# Designing a minibinder against a molybdopterin synthase subunit

The target is the bacterial molybdopterin synthase catalytic subunit.

Target sequence: MSVRVQSEPFDMGAEVAAFSDTTAGAGAVVTFSGLVRDEGGMMQTMEIEHYPGMTEKALTAIESEANARWGLTGTLIIHRYGTLSPGEQIMMVATAARHRADAFAAAAFLMDYLKSRAPFWKKETGAKGTTWVDAKDEDEAALDRWSDQREGRGPES

Starting binder sequence: DEKLDNLQRLVFMIEFLAHVPADEVADYIMAVMGPSELRKKIMDEALKEGGKVKKKILKQLFKKIKKEIDKLDSKEAKKLKKKLEKIYEKRI

A model of the two together, with the target as the first chain:
């Protein structure tokens, strides 16, 4: 189980290879990475901010929940902050489980959390100037499939 | 401007805390503050009050941030105030 919050780029291929080597007993590895979209050439940069300390705690907590829910043999979250350009990787997740259904479910759970609830906020700069990005309603709706399990978290850990 | 951006960051923090389980809100606030006697007092109070502590904390933060936004007279500040009020209605 590993969480990294960093300004520097990461090499996803190398990270997945290292992750796979350390997850003995896994039958499946699932990875996902989000990229800064080009927006048809309209966006110039994205600045991602967070509160150090609070962010790492939040990501560690949701990673622990994913491990408990799906019995994972390994998890990795890497999330960048700072100024990113279109095409750069924002983040990645990797999940390892004995069975692929658990690895996929956990990866989707972590991705949905990162899109809507993780304490990262984004400022986009483009042709129309600079603006803070709001969470989308569809991203908030995606969390509904997980929310009942989240509310019972305290007694289960 | 920098003051408005700081208020926006605080609104994002309130939005995050509103989704955090009640028994964890003090821990998240304390992760930002670091170790101190104030941190210990907040943790002791959070253990006594449970869910009531979350609601009290968020309401006080909402009131303070709204007051600071009201001192600003810009289109962006009015938009931020509406966002803050929407969070309060939905989550607090």
């Amino acid at each position: 189980m590993s969480v990294r919050v960093q300004s520097e780029p990461f090499d996803m291929g190398a990270e997945v290879a290292a992750f796979s080597d350390t997850t003995a007993g896994a039958g499946a590895v699932v990875t996902f990475s989000g990229l800064v979209r080009d927006e048809g050439g309209m966006m110039q940069t994205m600045e991602i901010e967070h509160y150090p300390g609070m962010t790492e705690k939040a990501l560690t907590a949701i990673e622990s929940e994913a491990n408990a829910r799906w019995g994972l043999t390994g998890t990795l979250i890497i999330h960048r902050y700072g100024t990113l350009s279109p095409g750069e990787q924002i983040m990645m997740v990797a999940t390892a489980a004995r069975h692929r259904a658990d690895a996929f479910a956990a990866a989707a759970f972590l991705m949905d959390y990162l899109k809507s609830r993780a304490p990262f906020w984004k400022k986009e700069t483009g042709a129309k100037g600079t603006t803070w990005v709001d969470a989308k309603d569809e991203d908030e709706a995606a969390l509904d499939r997980w929310s009942d399990q989240r509310e019972g978290r305290g007694p289960e850990s | 401007d920098e003051k408005l951006d700081n208020l926006q960051r605080l609104v994002f923090m309130i939005e995050f805390l509103a989704h955090v389980p009640a028994d964890e809100v003090a821990d998240y606030i304390m992760a930002v503050m670091g170790p101190s006697e104030l941190r210990k007092k907040i943790m002791d109070e959070a253990l006594k009050e449970g869910g009531k502590v979350k609601k009290k904390i968020l309401k006080q933060l909402f009131k303070k941030i709204k007051k600071e936004i009201d001192k600003l007279d810009s289109k962006e500040a009015k938009k931020l105030k509406k966002k803050l009020e929407k969070i309060y209605e939905k989550r607090i």

All structures and binding effects described here are predicted by computation rather than measured in a laboratory.

## Step 1

Problem: The starting binder is the first parent. What does Met33Glu, in one of its loops, do?

Solution: The modelled interaction gets stronger, and this design becomes the parent. Met33 has no stable contact, whereas Glu33 lies against target Pro52 and Gly53 and forms a backbone-to-backbone hydrogen bond with Pro52. Binder Ala31 adds a similar bond to target Met54 and touches target Lys57. The benefit may come from how the loop sits more than from its new charge.

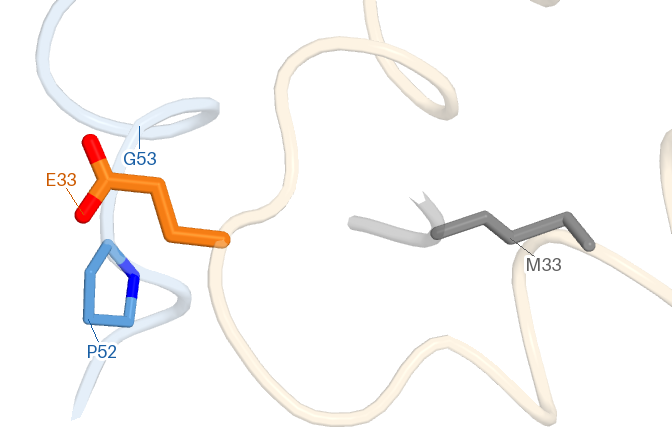
Met33Glu by target Pro52 and Gly53, with the old binder overlaid on the new pose, the old side chain gray, the new one orange and target residues blue. Throughout, dashed lines are the polar contacts of just the one model drawn; only those that persist from model to model count as bonds in the text.

## Step 2

Problem: How does Arg9Trp, in binder helix 1, compare with the parent?

Solution: Predicted affinity is lower, so Arg9 stays. Tryptophan rests against target Glu49, His50 and Tyr51 but cannot replace arginine's salt bridge to Glu49. Binder Asp5 also loses its hold on target Lys123 and Trp132. The aromatic packing apparently fails to repay these losses.

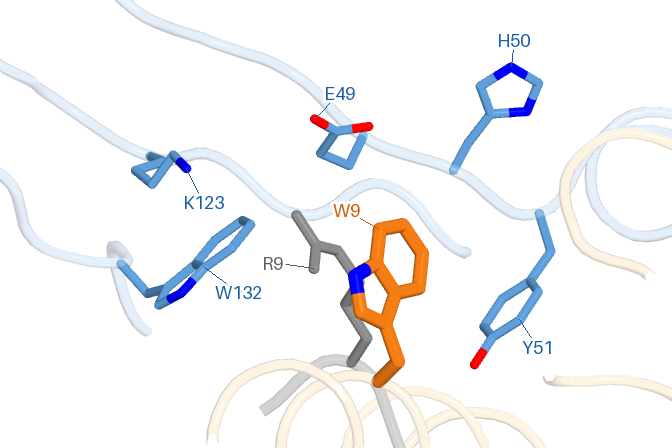
Arg9Trp with target Glu49, His50, Tyr51, Lys123 and Trp132.

## Step 3

Problem: What follows from Leu10Phe in helix 1?

Solution: A predicted loss follows, and Leu10 is kept. Either side chain only grazes target Tyr51, and binder His19 gains a hydrogen bond to target Arg117. The contacts do not explain this result.

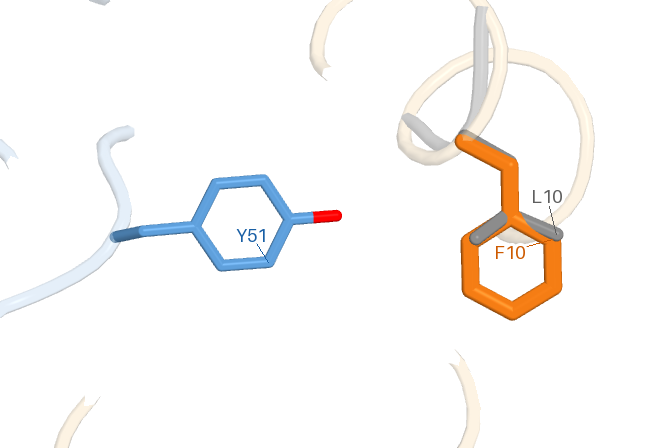
Leu10Phe beside target Tyr51.

## Step 4

Problem: Phe16Ile trades a ring in helix 1 for a branched chain. What happens?

Solution: The modelled interaction gets weaker, and the parent stands. Phe16 reaches target Met54, Ala58 and Pro119, while isoleucine misses Ala58. Binder Val32 also loses contact with target Tyr51. Isoleucine is hydrophobic but seems too short to cover this nonpolar patch.

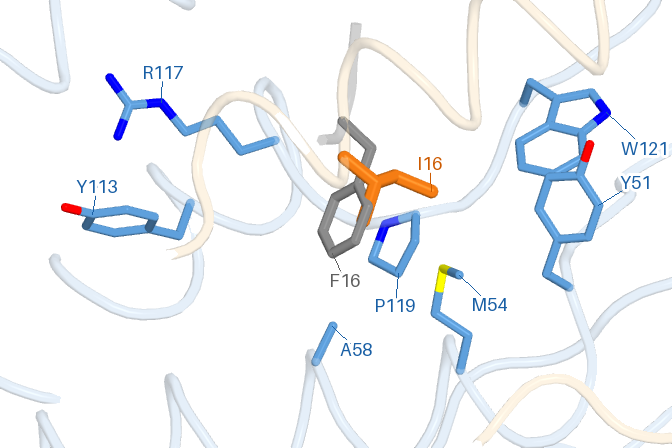
Phe16Ile among target residues including Tyr51, Met54, Ala58 and Pro119.

## Step 5

Problem: How does Phe16Thr fare at the same position?

Solution: Predicted affinity is lower, so Phe16 remains. Small, polar threonine keeps contact with target Met54 and Pro119 but, like isoleucine, loses Ala58. This supports the idea that reach matters here.

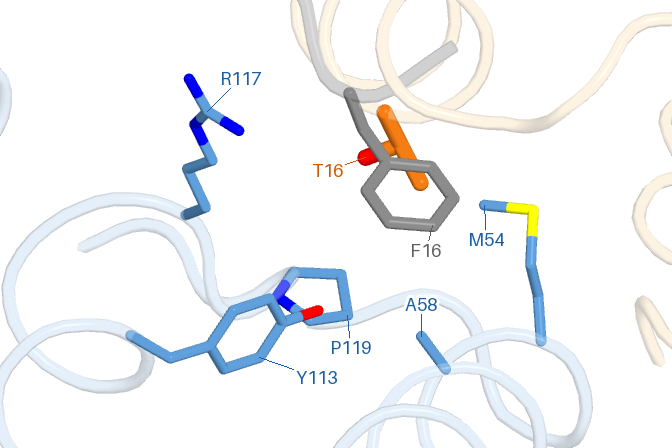
Phe16Thr with target Met54, Ala58, Tyr113, Arg117 and Pro119.

## Step 6

Problem: What is the effect of Asp27Glu + Ala31Val in helix 2?

Solution: The pair brings a predicted loss and is dropped. The longer Glu27 forms a salt bridge with target Lys57, which Asp27 only brushes. Val31 meets target Gly53 and Met54 but lacks alanine's backbone hydrogen bond to Met54, and binder Glu33 lets go of target Pro52 and Gly53. The lost backbone bonds may outweigh the new charge pair, though neither substitution is tested alone.

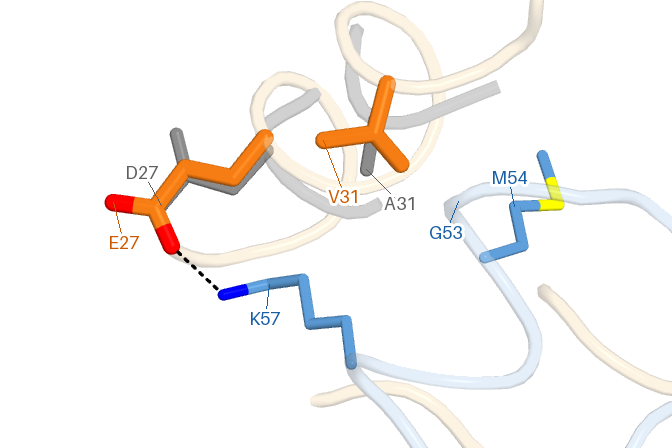
Asp27Glu + Ala31Val near target Gly53, Met54 and Lys57.

## Step 7

Problem: Where does Tyr28Asp + Ala31Tyr, also in helix 2, lead?

Solution: The modelled interaction gets much weaker, and neither substitution is kept. Tyr28 spans target Met54, Lys57 and Ala58; aspartate touches Met54 and pairs with Lys57 but loses Ala58. Tyr31 merely skims target Tyr51 and Pro52. The binder shifts, and its residues 31 and 33 lose their backbone hydrogen bonds. Removing one ring, adding the other, or both could be responsible.

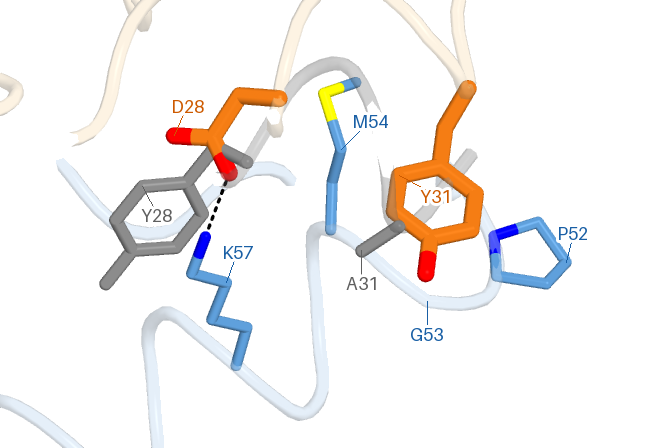
Tyr28Asp + Ala31Tyr by target Pro52, Gly53, Met54 and Lys57, with the old binder overlaid on the new pose.

## Step 8

Problem: What does Ile14Leu + Lys40Glu, in helices 1 and 3, do?

Solution: Predicted affinity is essentially unchanged, and the parent is retained. Neither position holds a lasting contact with the target before or after, which probably explains why even a charge reversal is tolerated.

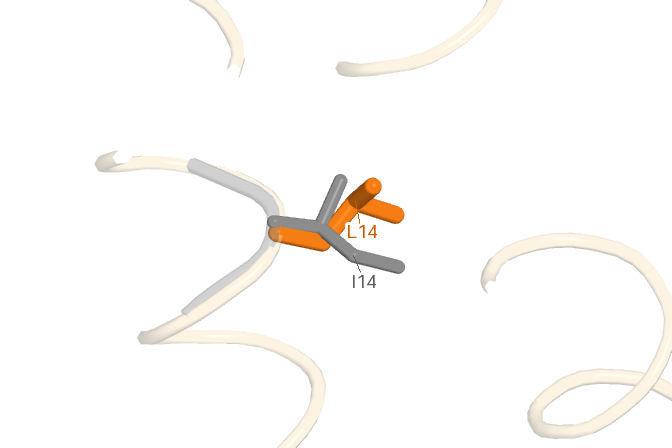
Ile14Leu, with no target residue near enough to draw.

## Step 9

Problem: How does the binder respond to Val32Pro, in the loop after helix 2?

Solution: There is a large predicted loss, so Val32 stays. Valine nestles against target Tyr51 and Met54, whereas proline hardly reaches target Pro52. The flanking binder residues, Ala31 and Glu33, lose their backbone hydrogen bonds to the target. Proline restricts backbone geometry and probably prevents the loop shape these bonds need.

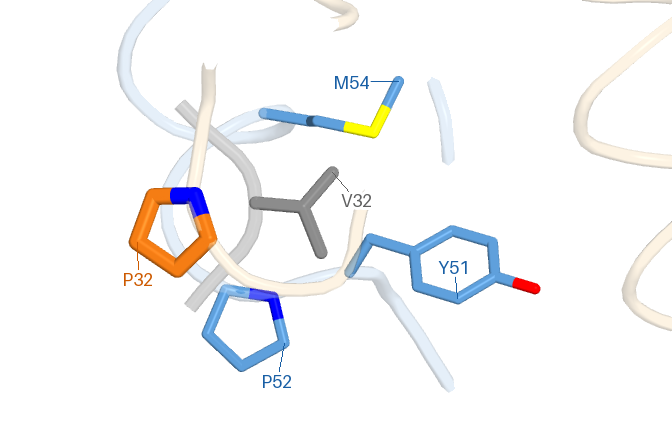
Val32Pro with target Tyr51, Pro52 and Met54.

## Step 10

Problem: What comes of Phe12Asn + Glu15Arg in helix 1?

Solution: Predicted affinity is higher, and both substitutions enter the parent. Phe12 lies against target Trp121 and Trp132, while the smaller asparagine keeps only Trp121. Glu15 has no regular partner, but Arg15 forms a salt bridge with target Glu140. A positive charge plausibly suits this acidic neighbour, although the step cannot separate the two effects.

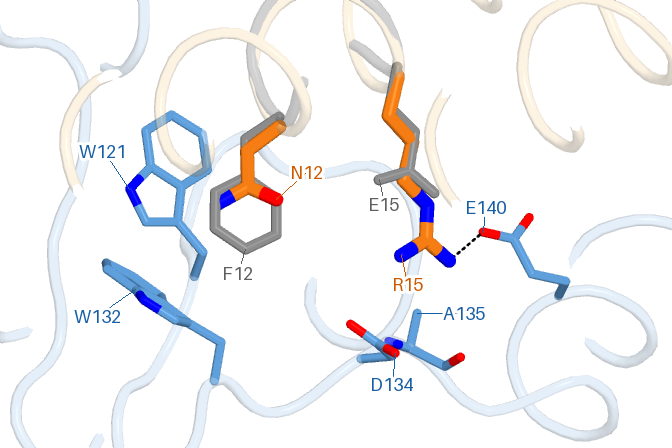
Phe12Asn + Glu15Arg with target Trp121, Trp132, Asp134, Ala135 and Glu140.

## Step 11

Problem: What happens when the new parent receives Arg15Pro?

Solution: The modelled interaction gets far weaker, and Arg15 is retained. The salt bridge to target Glu140 disappears and the binder moves. Its Phe16 leaves target Met54, and its Tyr28 leaves target Lys57 and Ala58. Proline lacks the backbone amide hydrogen that a helix uses, so distortion of helix 1 is a likely cause.

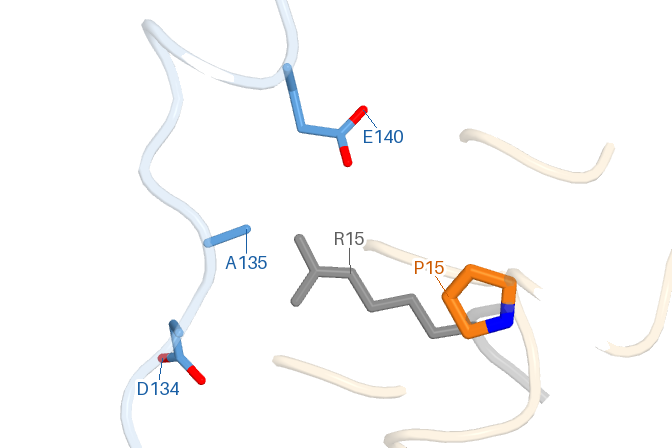
Arg15Pro near target Asp134, Ala135 and Glu140.

## Step 12

Problem: Phe16Tyr adds a hydroxyl to a ring in helix 1. With what result?

Solution: Predicted affinity is much lower, so Phe16 stays. Tyrosine leaves target Met54 and Ala58 to lie against Arg117, Ala118, Pro119 and Trp121, hydrogen bonding to the target backbone at Ala118 and Phe120. Binder Arg15 also loses its salt bridge. Satisfying the hydroxyl appears to draw the ring off its nonpolar patch.

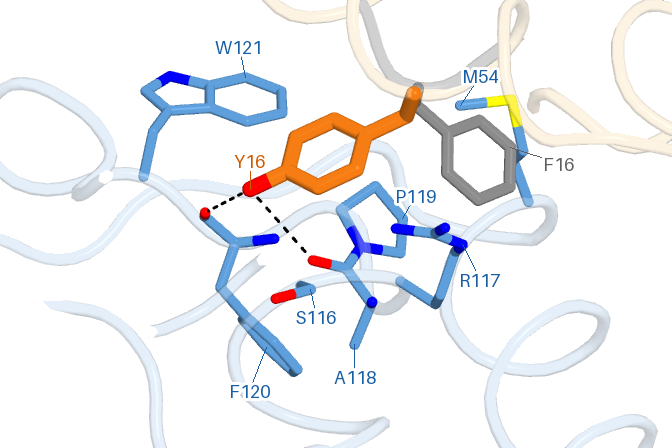
Phe16Tyr with target Met54 and the stretch from Ser116 to Trp121.

## Step 13

Problem: How does Tyr28Trp, in helix 2, compare with the parent?

Solution: It gives a large predicted loss and is discarded. Both rings cover target Met54, Lys57 and Ala58, and binder Lys86 even gains a salt bridge to target Asp137. The contacts offer no clear explanation, though the bulkier ring may fit less comfortably.

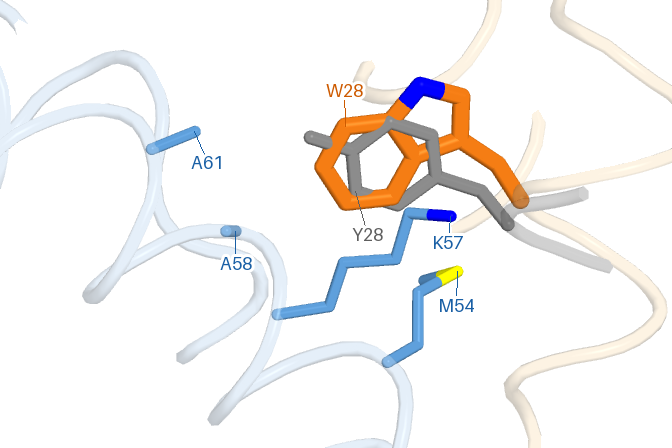
Tyr28Trp against target Met54, Lys57, Ala58 and Ala61.

## Step 14

Problem: What is the outcome of Met13Thr + Asp27Tyr, in helices 1 and 2?

Solution: The modelled interaction gets much weaker, and the parent stands. Met13 presses against target Tyr51 and Met54, while threonine only brushes target Tyr51 and Trp121. Tyr27 gains packing with target Lys57, but binder Arg9 loses its backbone hydrogen bond to target Tyr51. Lost hydrophobic contact at position 13 is a plausible cause, though Tyr27 may contribute.

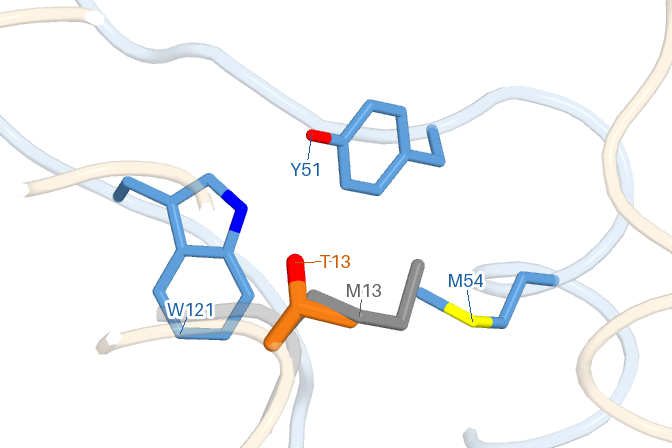
Met13Thr with target Tyr51, Met54 and Trp121.

## Step 15

Problem: Asp5Lys reverses a charge early in helix 1. What follows?

Solution: Predicted affinity is far lower, so Asp5 is kept. Aspartate forms a salt bridge with target Lys123 and a hydrogen bond with target Trp132. Lysine gives up both and brings its positive charge close to Lys123, probably turning attraction into repulsion.

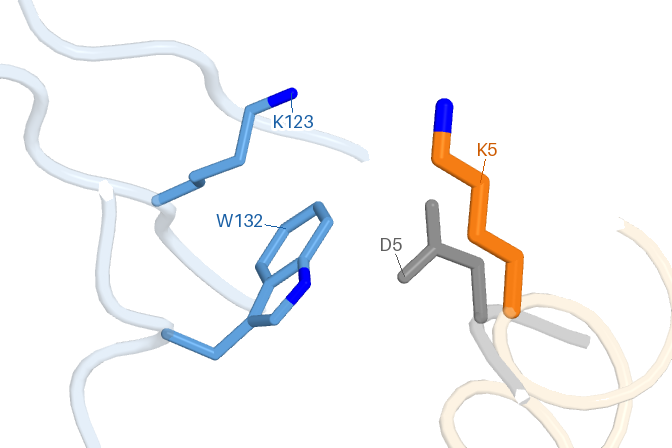
Asp5Lys beside target Lys123 and Trp132.

## Step 16

Problem: How does Gln8Trp + Glu33Met, in helix 1 and the loop after helix 2, fare?

Solution: The predicted loss is large, and neither substitution carries forward. Trp8 rests on target Trp132, as glutamine does. Met33 loses the contacts with target Pro52 and Gly53, including the backbone bond, and binder Arg15 parts from target Glu140. Undoing step 1 likely accounts for some of the loss, but the share due to Trp8 is unknown.

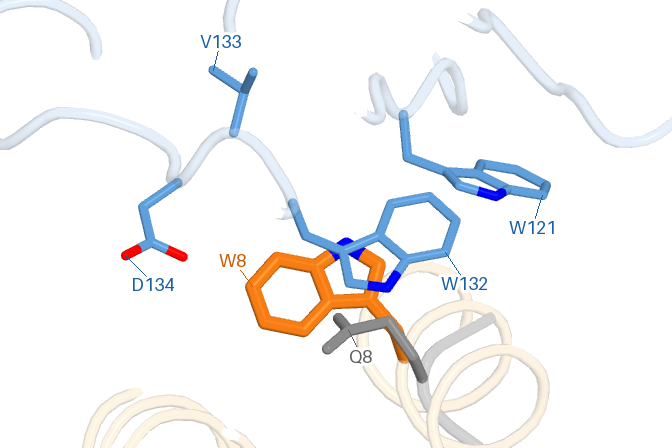
Gln8Trp with target Trp121, Trp132, Val133 and Asp134.

## Step 17

Problem: What does Met13Ile do in helix 1?

Solution: The modelled interaction gets weaker, so Met13 remains. Both residues touch target Tyr51 and Met54, so the contacts leave the difference unexplained. Flexible methionine may follow this surface better than branched isoleucine.

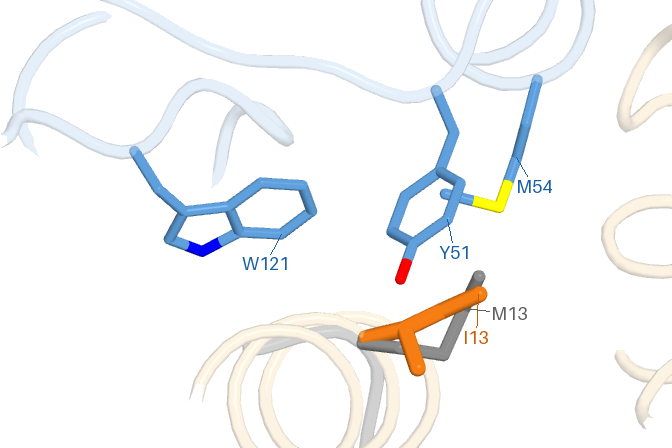
Met13Ile near target Tyr51, Met54 and Trp121.

## Step 18

Problem: What is the effect of Arg39Gln in helix 3?

Solution: It brings a predicted gain and joins the parent. Arginine leans on target Tyr51, whereas glutamine hydrogen bonds to it, and binder Leu10 gains a backbone hydrogen bond to the same tyrosine. Binder Arg15 loses its salt bridge, but binder Arg91 is no longer close to the like-charged target Arg117. Better polar pairing and less repulsion may both help.

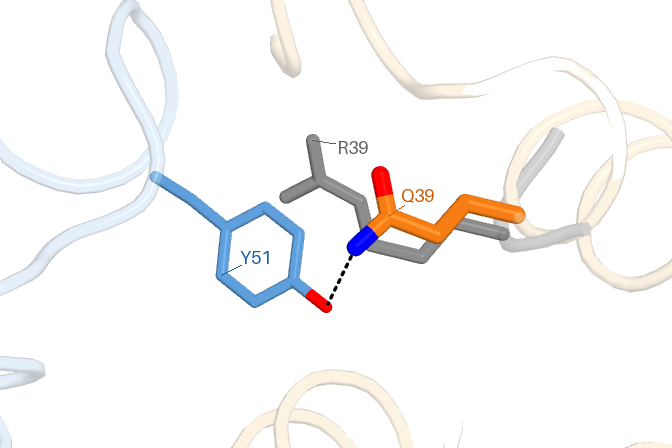
Arg39Gln beside target Tyr51.

## The resulting design

The best design carries Phe12Asn + Glu15Arg + Met33Glu + Arg39Gln. Its predicted affinity is much higher than the starting binder's, and its interface is modelled with confidence.

Final binder sequence: DEKLDNLQRLVNMIRFLAHVPADEVADYIMAVEGPSELQKKIMDEALKEGGKVKKKILKQLFKKIKKEIDKLDSKEAKKLKKKLEKIYEKRI

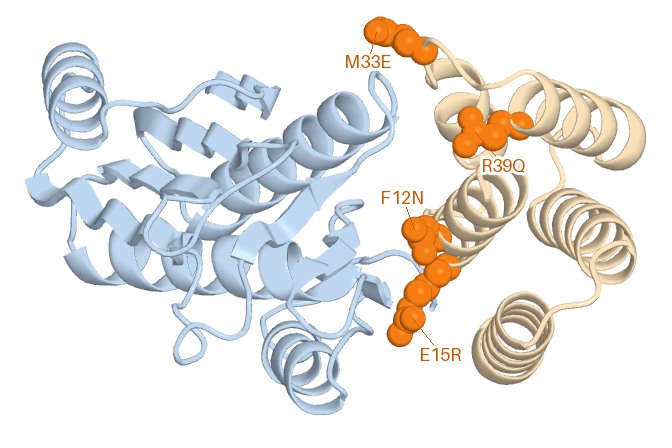
The whole final complex, with the target pale blue, the binder pale orange and side chains that differ from the start as orange spheres.

## What this target wants from a binder

The predictions favor a closely fitted hydrophobic cluster around target Met54. The binder supplies flexible Met13, a hydroxyl-free ring at Phe16, Tyr28 and compact Val32. Beside this cluster, they favor Glu33, with its backbone bonded to target Pro52, and neutral, polar Gln39 bonded to target Tyr51.

Complementary charges are also favored, with acidic binder Asp5 facing target Lys123 and basic binder Arg9 facing target Glu49. In the final model, binder Lys83 and Arg91 pair with target Asp134 and Glu140, respectively, though neither position is varied. Binder Asn12 and Arg15 are favored together, even though the Arg15 salt bridge does not persist.

The predictions argue against proline at binder positions 15 and 32, a positive charge at 5, tryptophan at 9 or 28, phenylalanine at 10, tyrosine at 16, and short branched side chains at 13 or 16. Above all, they disfavor new contacts that come at the expense of the hydrophobic cluster or the loop's backbone bonding.